Scientist: The target is large ribosomal subunit protein bL17c from Chlorophyta: MKHRINVNRLGRDAAHRWSMLRTMVTQLIRHQRLRTTLPRAKELRRVADQMVTLGKKGDLSARRRATAVIRGDEEVRELFTTLAERYREREGGYTRVLKTFRRKNDAAPMAYIEFVDRPGEFRPARPPSLLPPIARQASG

The starting antibody Fv is: VH: QVQLVQSGAEVKKPGSSVKVSCKASGYTFTDYNIHWVRQAPGQGLEWIGVIDPENDETAYNQKFKGRATITADKSTSTAYMELSSLRSEDTAVYYCARGYYPDDYGGEYLDVWGQGTLVTVSS VL: QIQLTQSPSSLSASVGDRVTITCSASSSSIYLYWYQQKPGKAPKAWIYKTSNLESGVPSRFSGSGSGTDYTLTISSLQPEDFATYYCQQEYLNILTFGGGTKVEIK

In silico complex, binder last:
Amino acid sequence: MKHRINVNRLGRDAAHRWSMLRTMVTQLIRHQRLRTTLPRAKELRRVADQMVTLGKKGDLSARRRATAVIRGDEEVRELFTTLAERYREREGGYTRVLKTFRRKNDAAPMAYIEFVDRPGEFRPARPPSLLPPIARQASG
Amino acid sequence: QVQLVQSGAEVKKPGSSVKVSCKASGYTFTDYNIHWVRQAPGQGLEWIGVIDPENDETAYNQKFKGRATITADKSTSTAYMELSSLRSEDTAVYYCARGYYPDDYGGEYLDVWGQGTLVTVSS
Amino acid sequence: QIQLTQSPSSLSASVGDRVTITCSASSSSIYLYWYQQKPGKAPKAWIYKTSNLESGVPSRFSGSGSGTDYTLTISSLQPEDFATYYCQQEYLNILTFGGGTKVEIK
């Protein structure tokens, strides 16, 4: 049994998760929002906020670090231009995570993650109940 | 052979209520959301709301808040939409449709539709 | 809320014409969905995830786009293609439909 189990599995799982997060942060920069599981969205929030912090710094060191994470030249450019300018006056909290209905097969908690303060974003002008209620009914 | 079969046409007076049923067959009812969409004569599609039949979670178009109630009965694989305080402008064909998420990244779309139920509101 | 603006609202075309319908969203997303509806019938899912044809949809249909701007194209219009086409997005379990584009015989 032990010879069938790859002893690098723990490192492989971490590397696979990191590779997935790199892809997701690239998509988030490209599309400004995406839907994923709640745990992934929370982890992606941390990574995306770190990227915006690098975009705001704008020095060569920050560019090297961002390029090591983001999987696209256009998305790196977006980070250091549009996103850096958008969040110049904000100190952290550049993304938000909003819960949605659960995934069916395994009832996984799902969420949208999106950049805040976007043109056409509805949150800053919304009263607290503007979003349709996501009913978290215990019955089921 | 996935099917959604709706109840028959209804004629209602202003101020009354209507309850339209949607019977699902050919799939596991609780594995998919049920959406309700209406279409007034000569008009486009207007989303009313959604239910997750597994846990009865709902969401509604704010236009119908307080008037629309969507429910599901797991034992009969049937969803219901009730619209109260009917007005003449509520005259429309009401559809139920099954929601489907093609993957974890994108949104939901309506892959199977019921045949529609004409609700006419007149005095 | 997401707003979807379809253009044009209607068009007249001949069999064999290339037809392009646009859908513009007020907020960016990854995917857009399209439906075909014929008079007196329920809508049918037509294109999912922006560019994937549902089963039974002829290959003359295509979808493209990203962000806020999406298109449905019919490369060579056939008699059975005269219908109304709707785009749709979902956000936080709320569905939004475009206003529809009616394709008519010239």
């Amino acid at each position: 049994m032990k010879h069938r189990i790859n002893v690098n599995r723990l490192g492989r799982d971490a590397a696979h998760r990191w590779s997935m997060l790199r892809t997701m942060v690239t998509q988030l920069i490209r599309h400004q929002r995406l839907r994923t599981t709640l745990p992934r969205a929370k982890e992606l929030r941390r990574v995306a906020d770190q990227m915006v912090t690098l975009g705001k710094k704008g020095d060569l060191s920050a560019r090297r670090r961002a390029t090591a994470v983001i999987r696209g030249d256009e998305e790196v450019r977006e980070l250091f231009t549009t996103l850096a300018e958008r969040y110049r006056e904000r100190e952290g909290g550049y993304t938000r995570v909003l819960k949605t209905f659960r995934r069916k097969n395994d009832a996984a908690p799902m969420a949208y993650i999106e950049f805040v303060d976007r043109p056409g974003e509805f949150r800053p002008a919304r009263p607290p109940s503007l979003l349709p209620p996501i009913a978290r009914q215990a019955s089921g | 052979q996935v099917q959604l079969v709706q109840s028959g046409a209804e004629v209602k007076k202003p101020g009354s209520s209507v309850k339209v049923s949607c019977k699902a067959s050919g799939y596991t009812f609780t594995d998919y959301n049920i959406h309700w969409v209406r279409q007034a004569p000569g008009q486009g599609l207007e989303w009313i709301g959604v239910i997750d039949p597994e846990n009865d979670e709902t969401a509604y178009n704010q236009k119908f808040k307080g008037r629309a109630t969507i429910t599901a009965d797991k034992s009969t694989s049937t969803a219901y939409m009730e619209l109260s305080s009917l007005r003449s402008e509520d005259t429309a064909v009401y559809y139920c449709a099954r929601g489907y998420y093609p993957d974890d990244y994108g949104g939901e779309y309506l892959d199977v539709w019921g045949q529609g139920t004409l609700v006419t509101v007149s005095s | 809320q997401i707003q979807l603006t379809q253009s044009p609202s209607s068009l007249s075309a001949s069999v064999g014409d290339r037809v392009t319908i646009t859908c513009s969203a007020s907020s960016s997303s990854i995917y857009l969905y399209w439906y075909q509806q014929k008079p007196g019938k329920a809508p049918k899912a037509w294109i999912y995830k922006t560019s994937n044809l549902e089963s039974g949809v002829p290959s003359r249909f295509s979808g493209s786009g990203s962000g806020t701007d999406y298109t449905l194209t019919i490369s060579s219009l056939q008699p059975e293609d005269f219908a109304t086409y709707y785009c749709q997005q979902e956000y936080l379990n709320i569905l939004t439909f475009g206003g529809g584009t009616k394709v008519e015989i010239k």

Where do they meet?

Colleague: The site centres on target strands bearing Arg33, Arg35, Leu98, Tyr112 and Glu114, along with helical His31 and the loop from Thr100 to Lys104. Binder residues are marked heavy or light, and each chain is numbered sequentially. All structures and binding effects here come from computation, not measurement.

Scientist: What does heavy Thr30Ala with light Tyr91Arg/Ile94Arg do?

Colleague: Predicted binding is far weaker, with no reliable pose. Light Tyr91 in CDR-L3 normally lies against target Arg33, Glu114 and Phe122, while the other two positions contribute little contact. Arginine beside Arg33 may be repelled, though this step cannot separate the mutations.

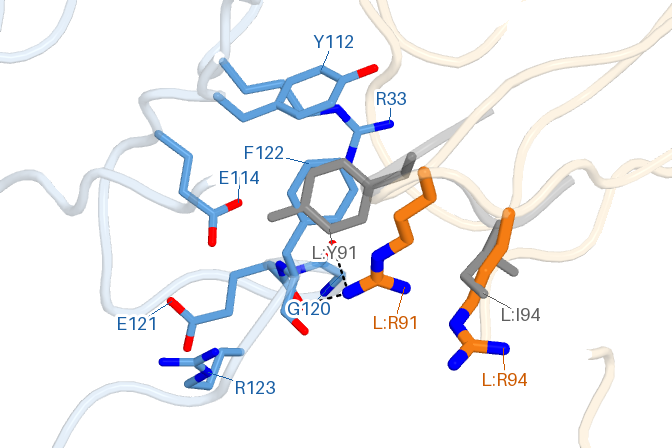
Light Tyr91Arg/Ile94Arg near target Arg33, Glu114 and Phe122, with old side chains gray, new ones orange and target residues blue. Throughout, dashed lines are the polar contacts of just the one model drawn; the discussion ignores those that don't recur across predictions.

Scientist: And light Ser29Thr?

Colleague: It is expected to help, and becomes the baseline. In CDR-L1, serine grazes target His31, whereas threonine brushes Arg33 too. That small difference does not really explain the gain.

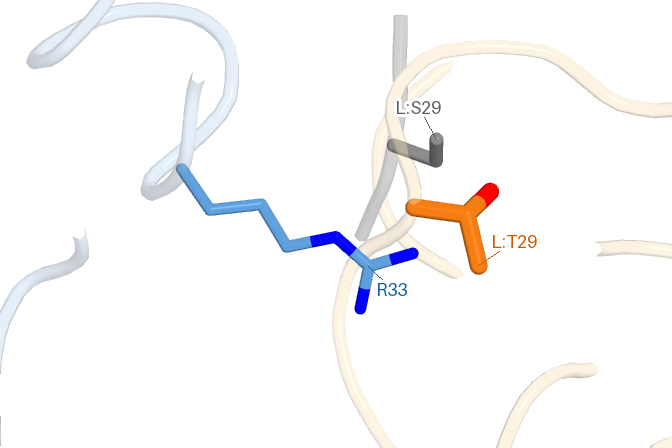
Light Ser29Thr beside target Arg33.

Scientist: What about heavy Tyr101Trp/Asp104Glu in CDR-H3?

Colleague: The pair is expected to hurt. Either aromatic ring rests on target Arg35, but the longer acid moves its salt bridge from target Arg103 to Arg40. Aspartate's reach may fit better, although tryptophan's bulk could also matter.

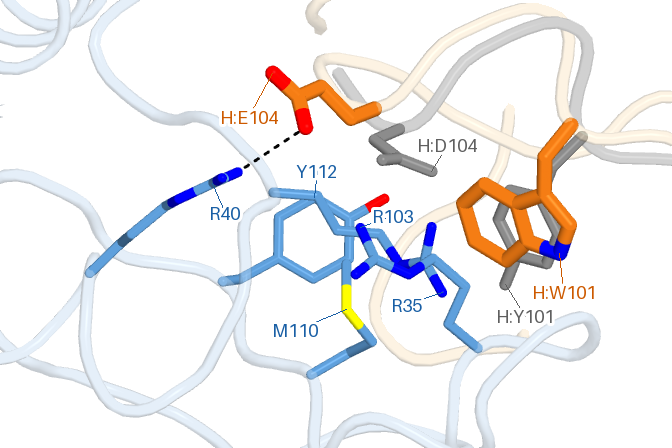
Heavy Tyr101Trp/Asp104Glu with target Arg35, Arg40 and Arg103.

Scientist: How does heavy Asp104Gln with light Ile30Asp/Asn93Leu fare?

Colleague: Predicted binding is weaker, and the pose moves. Neutral glutamine trades the target Arg103 salt bridge for a backbone hydrogen bond to Arg35. Light Asp30 pairs with target Arg118 but gives up packing against His31 and Leu34, and light Leu93 loses the hydrogen bond to target Phe101. The new contacts apparently do not compensate.

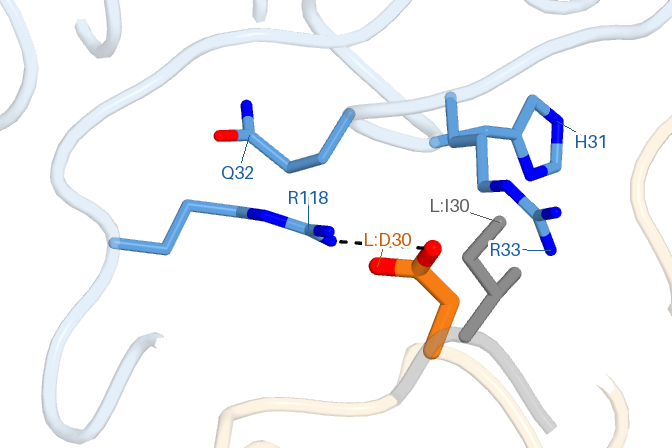
Light Ile30Asp near target His31, Arg33 and Arg118, with the old binder laid onto the new pose.

Scientist: And light Tyr91Glu alone?

Colleague: It is expected to hurt badly, leaving no dependable pose. The baseline tyrosine sits against target Arg33, Tyr112 and Phe122 and hydrogen-bonds to Glu114. Variants with either charge here fare poorly, suggesting that the ring and its hydroxyl are what count.

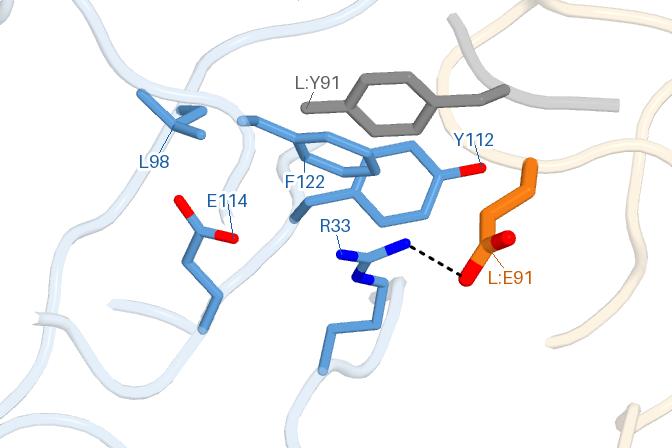
Light Tyr91Glu among target Arg33, Tyr112, Glu114 and Phe122.

Scientist: What happens with heavy Asn33Gly in CDR-H1?

Colleague: Predicted binding weakens. Asparagine hydrogen-bonds to target Lys104, which glycine hardly reaches. Light Asn93 also loses its bond to the target Phe101 backbone, so heavy Asn33 may help seat that loop.

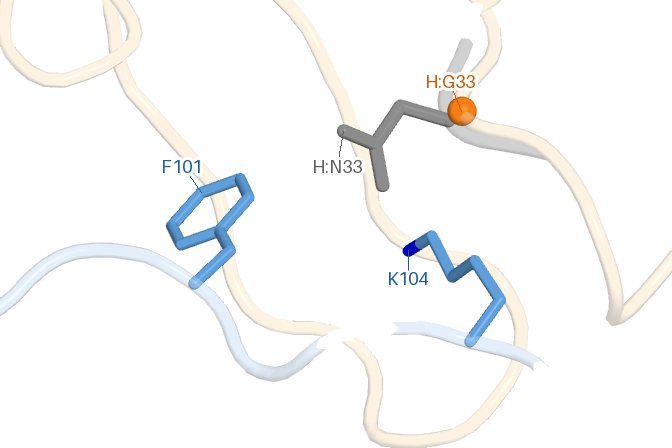
Heavy Asn33Gly with target Phe101 and Lys104.

Scientist: And heavy Asp103Leu?

Colleague: That mutation is expected to hurt. Aspartate only skims target Arg35, and leucine makes no lasting contact. Yet the pose changes and heavy Asp104 loses its salt bridge to target Arg103. Perhaps the acid helps position CDR-H3 against this basic surface.

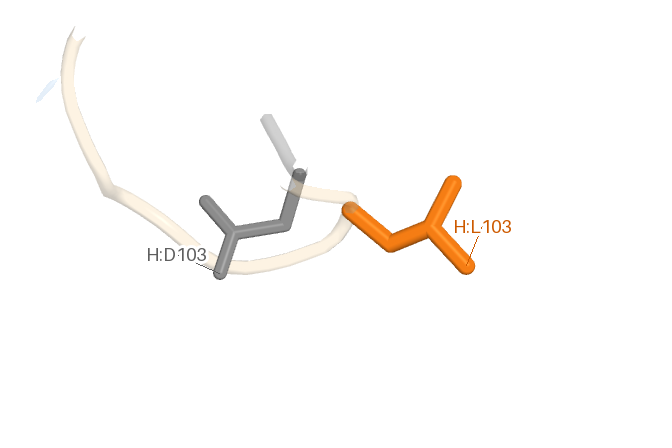
Heavy Asp103Leu, with no target residue close enough to draw.

Scientist: What of light Thr29Ser/Ile30Pro/Asn93Gly?

Colleague: Predicted binding is stronger, making this the baseline. The restored light Ser29 hydrogen-bonds to target Arg33 and the His31 backbone. Light Pro30 packs against both, possibly stiffening CDR-L1, while light Gly93 gives up the bond to target Phe101. Meanwhile target Arg102 gains a hydrogen bond from the heavy Thr30 backbone, a salt bridge with heavy Asp52 and packing from heavy Glu54. No single mutation can take the credit.

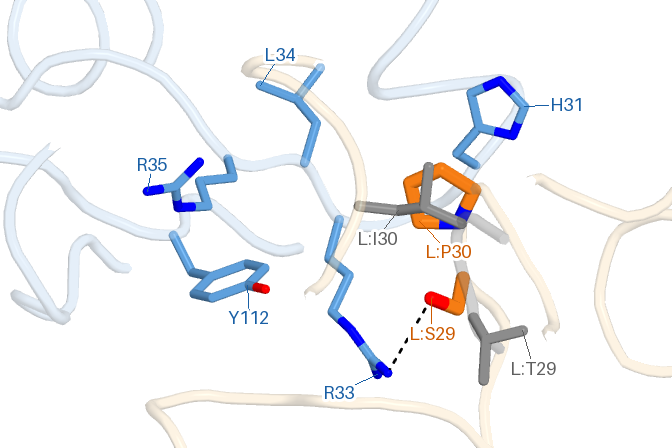
Light Thr29Ser/Ile30Pro near target His31, Arg33 and Leu34.

Scientist: How about light Ser27Val/Pro30His/Leu92Ile?

Colleague: This step gives weaker predicted binding. Valine lacks the hydroxyl that bonds to target Arg33, and histidine keeps the packing with target His31 but not Arg33. Isoleucine retains target Tyr112 and Phe122 but loses Leu98, so side-chain branching may matter there.

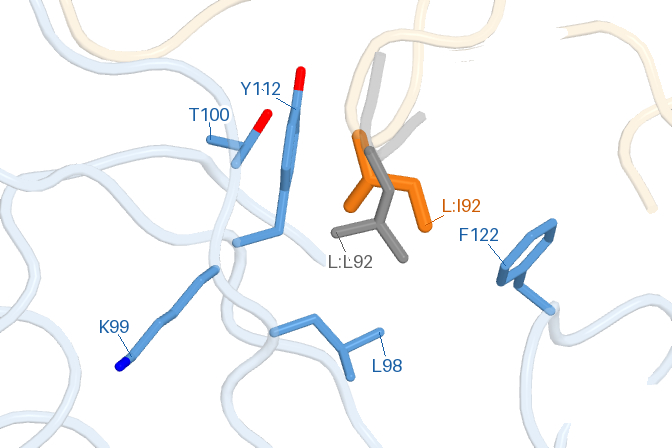
Light Leu92Ile with target Leu98, Tyr112 and Phe122.

Scientist: And heavy Asn33Ile/Tyr105His?

Colleague: Together they are expected to hurt greatly. Isoleucine leans on target Phe101 instead of bonding to Lys104, and histidine loses tyrosine's backbone bond to target Arg35. The Arg102 contacts disappear too. As with glycine at heavy position 33, removing the polar partner of target Lys104 plausibly contributes.

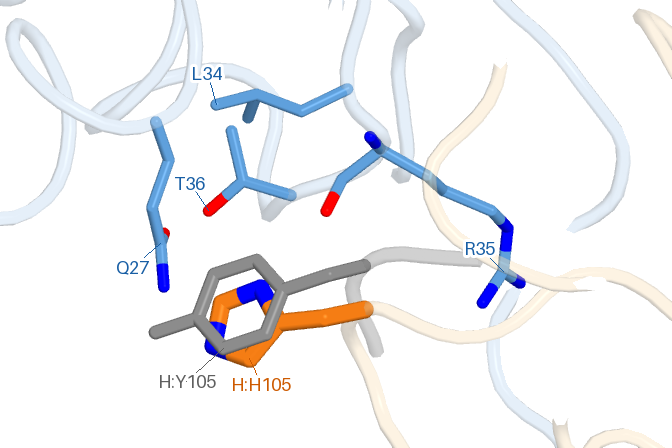
Heavy Tyr105His near target Gln27, Leu34 and Arg35.

Scientist: What does light Ser28Thr/Leu92Tyr do?

Colleague: Predicted binding is much weaker, and no trustworthy pose emerges. In the baseline, light Ser28 bonds to the target His31 backbone, and light Leu92 nestles against target Leu98, Tyr112 and Phe122. Both replacements are larger, so crowding is a possible cause.

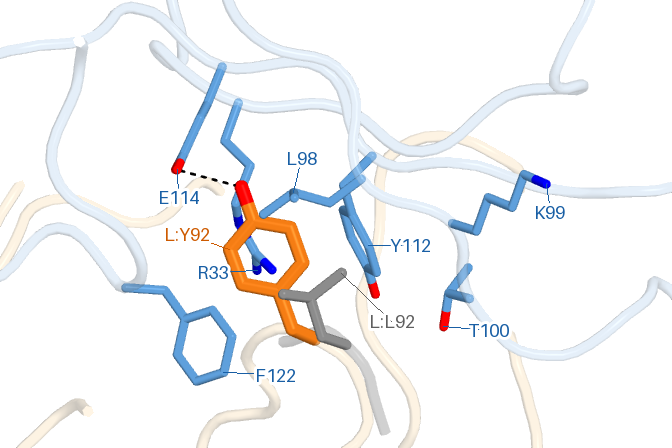
Light Leu92Tyr among target Leu98, Tyr112 and Phe122.

Scientist: And heavy Thr30Asp with light Pro30Ile/Gly93Asn?

Colleague: The combination is expected to hurt substantially. Light Asn93 recovers its bond to target Phe101, but light Ile30 lacks proline's packing against target Arg33. The pose shifts, heavy Asp30 merely grazes target Lys104, and the Arg102 contacts vanish, as does the heavy Asp104 backbone bond to target Arg35. Those losses seem to outweigh the recovered bond.

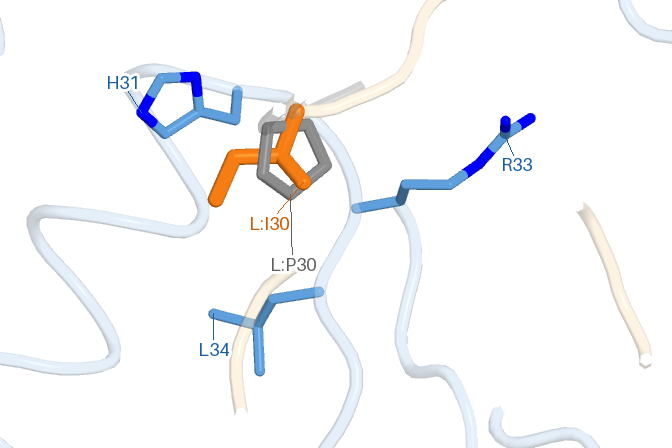
Light Pro30Ile beside target His31, Arg33 and Leu34.

Scientist: What about heavy Thr58Ile with light Ser29Val/Pro30Ile?

Colleague: Predicted binding is weaker. Heavy position 58 in CDR-H2 scarcely meets target Phe101 either way. Light Val29 loses serine's bonds to target His31 and Arg33, and light Ile30 packs against target Arg33 and Leu34. The Arg102 contacts go again, hinting that CDR-L1 influences how the heavy chain sits.

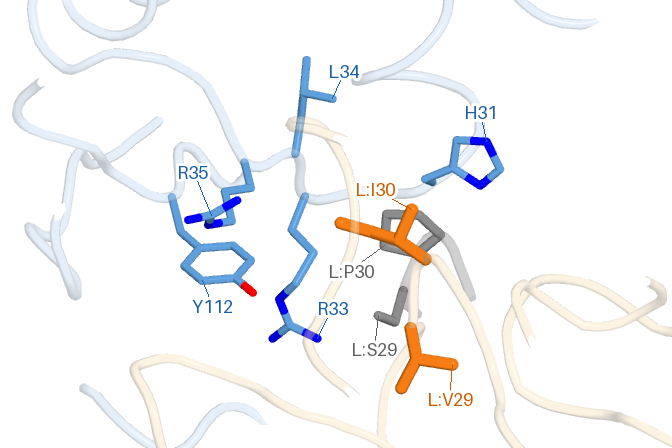
Light Ser29Val/Pro30Ile near target His31, Arg33 and Leu34.

Scientist: And light Ser29Gly/Pro30Ile/Leu92Gly?

Colleague: That is expected to hurt severely, with no convincing pose. The glycines remove a hydroxyl that bonds to target Arg33 and a hydrophobic side chain that covers Leu98, Tyr112 and Phe122. With proline also gone, both light loops may be too flexible.

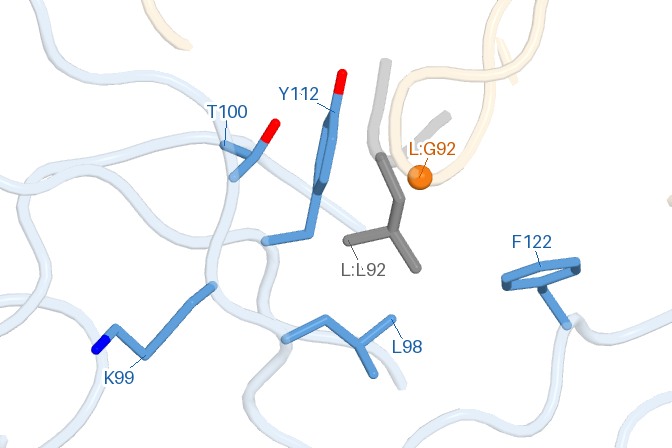
Light Leu92Gly with target Leu98, Tyr112 and Phe122.

Scientist: How does heavy Asp31Asn/Tyr105Ile fare?

Colleague: Predicted binding is stronger, and both mutations are kept. Heavy position 31 still only brushes target Lys104, and isoleucine preserves the backbone pairing with target Arg35. Heavy Asp103 adds a backbone bond to that arginine, while light Ser29 loses its bond to target Arg33. Beta-branched isoleucine may favor a strand-like backbone, but the contacts do not settle which mutation matters.

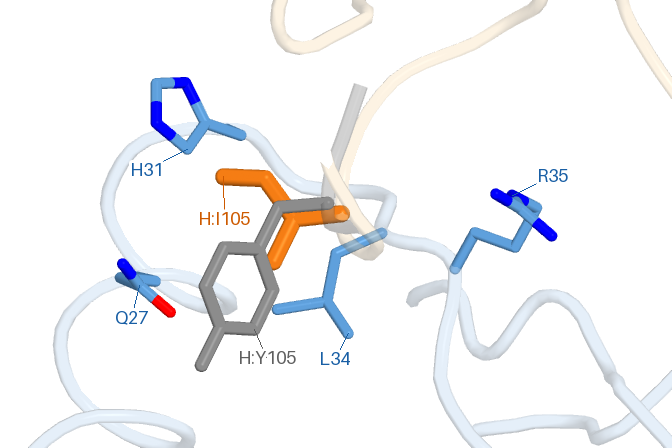
Heavy Tyr105Ile near target Gln27, His31, Leu34 and Arg35.

Scientist: Which variant ranks highest overall?

Colleague: The one carrying heavy Asp31Asn/Tyr105Ile and light Ile30Pro/Asn93Gly. Its predicted binding is far stronger than the start's, with a confidently modelled interface. Its sequence is: VH: QVQLVQSGAEVKKPGSSVKVSCKASGYTFTNYNIHWVRQAPGQGLEWIGVIDPENDETAYNQKFKGRATITADKSTSTAYMELSSLRSEDTAVYYCARGYYPDDIGGEYLDVWGQGTLVTVSS VL: QIQLTQSPSSLSASVGDRVTITCSASSSSPYLYWYQQKPGKAPKAWIYKTSNLESGVPSRFSGSGSGTDYTLTISSLQPEDFATYYCQQEYLGILTFGGGTKVEIK

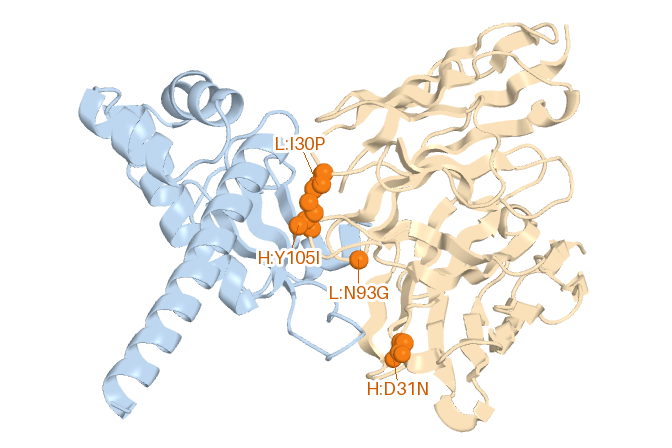
The whole final complex, target pale blue and binder pale orange, with side chains that differ from the start as orange spheres.

Scientist: So what does this target want from a binder?

Colleague: The predictions favor tyrosine at light 91, against target Arg33 and Tyr112 and bonded to Glu114, beside a leucine at light 92 covering target Leu98. In CDR-L1 they favor small hydroxyl residues followed by light Pro30, facing target His31 and Arg33, in combination with light Gly93.

On the heavy side, they favor Asn33 for target Lys104 and short acids at heavy 103 and 104, the latter meeting target Arg103. The best model also has heavy Asp52 bridging target Arg102 and Lys104, heavy Val50, Glu57 and Ala59 around target Phe101, and heavy Ile105 pairing its backbone with target Arg35.

They disfavor charge at light 91 and losing the amide at heavy 33. On the less direct evidence of combined mutations, they also disfavor reshaping light Leu92 or replacing light Pro30.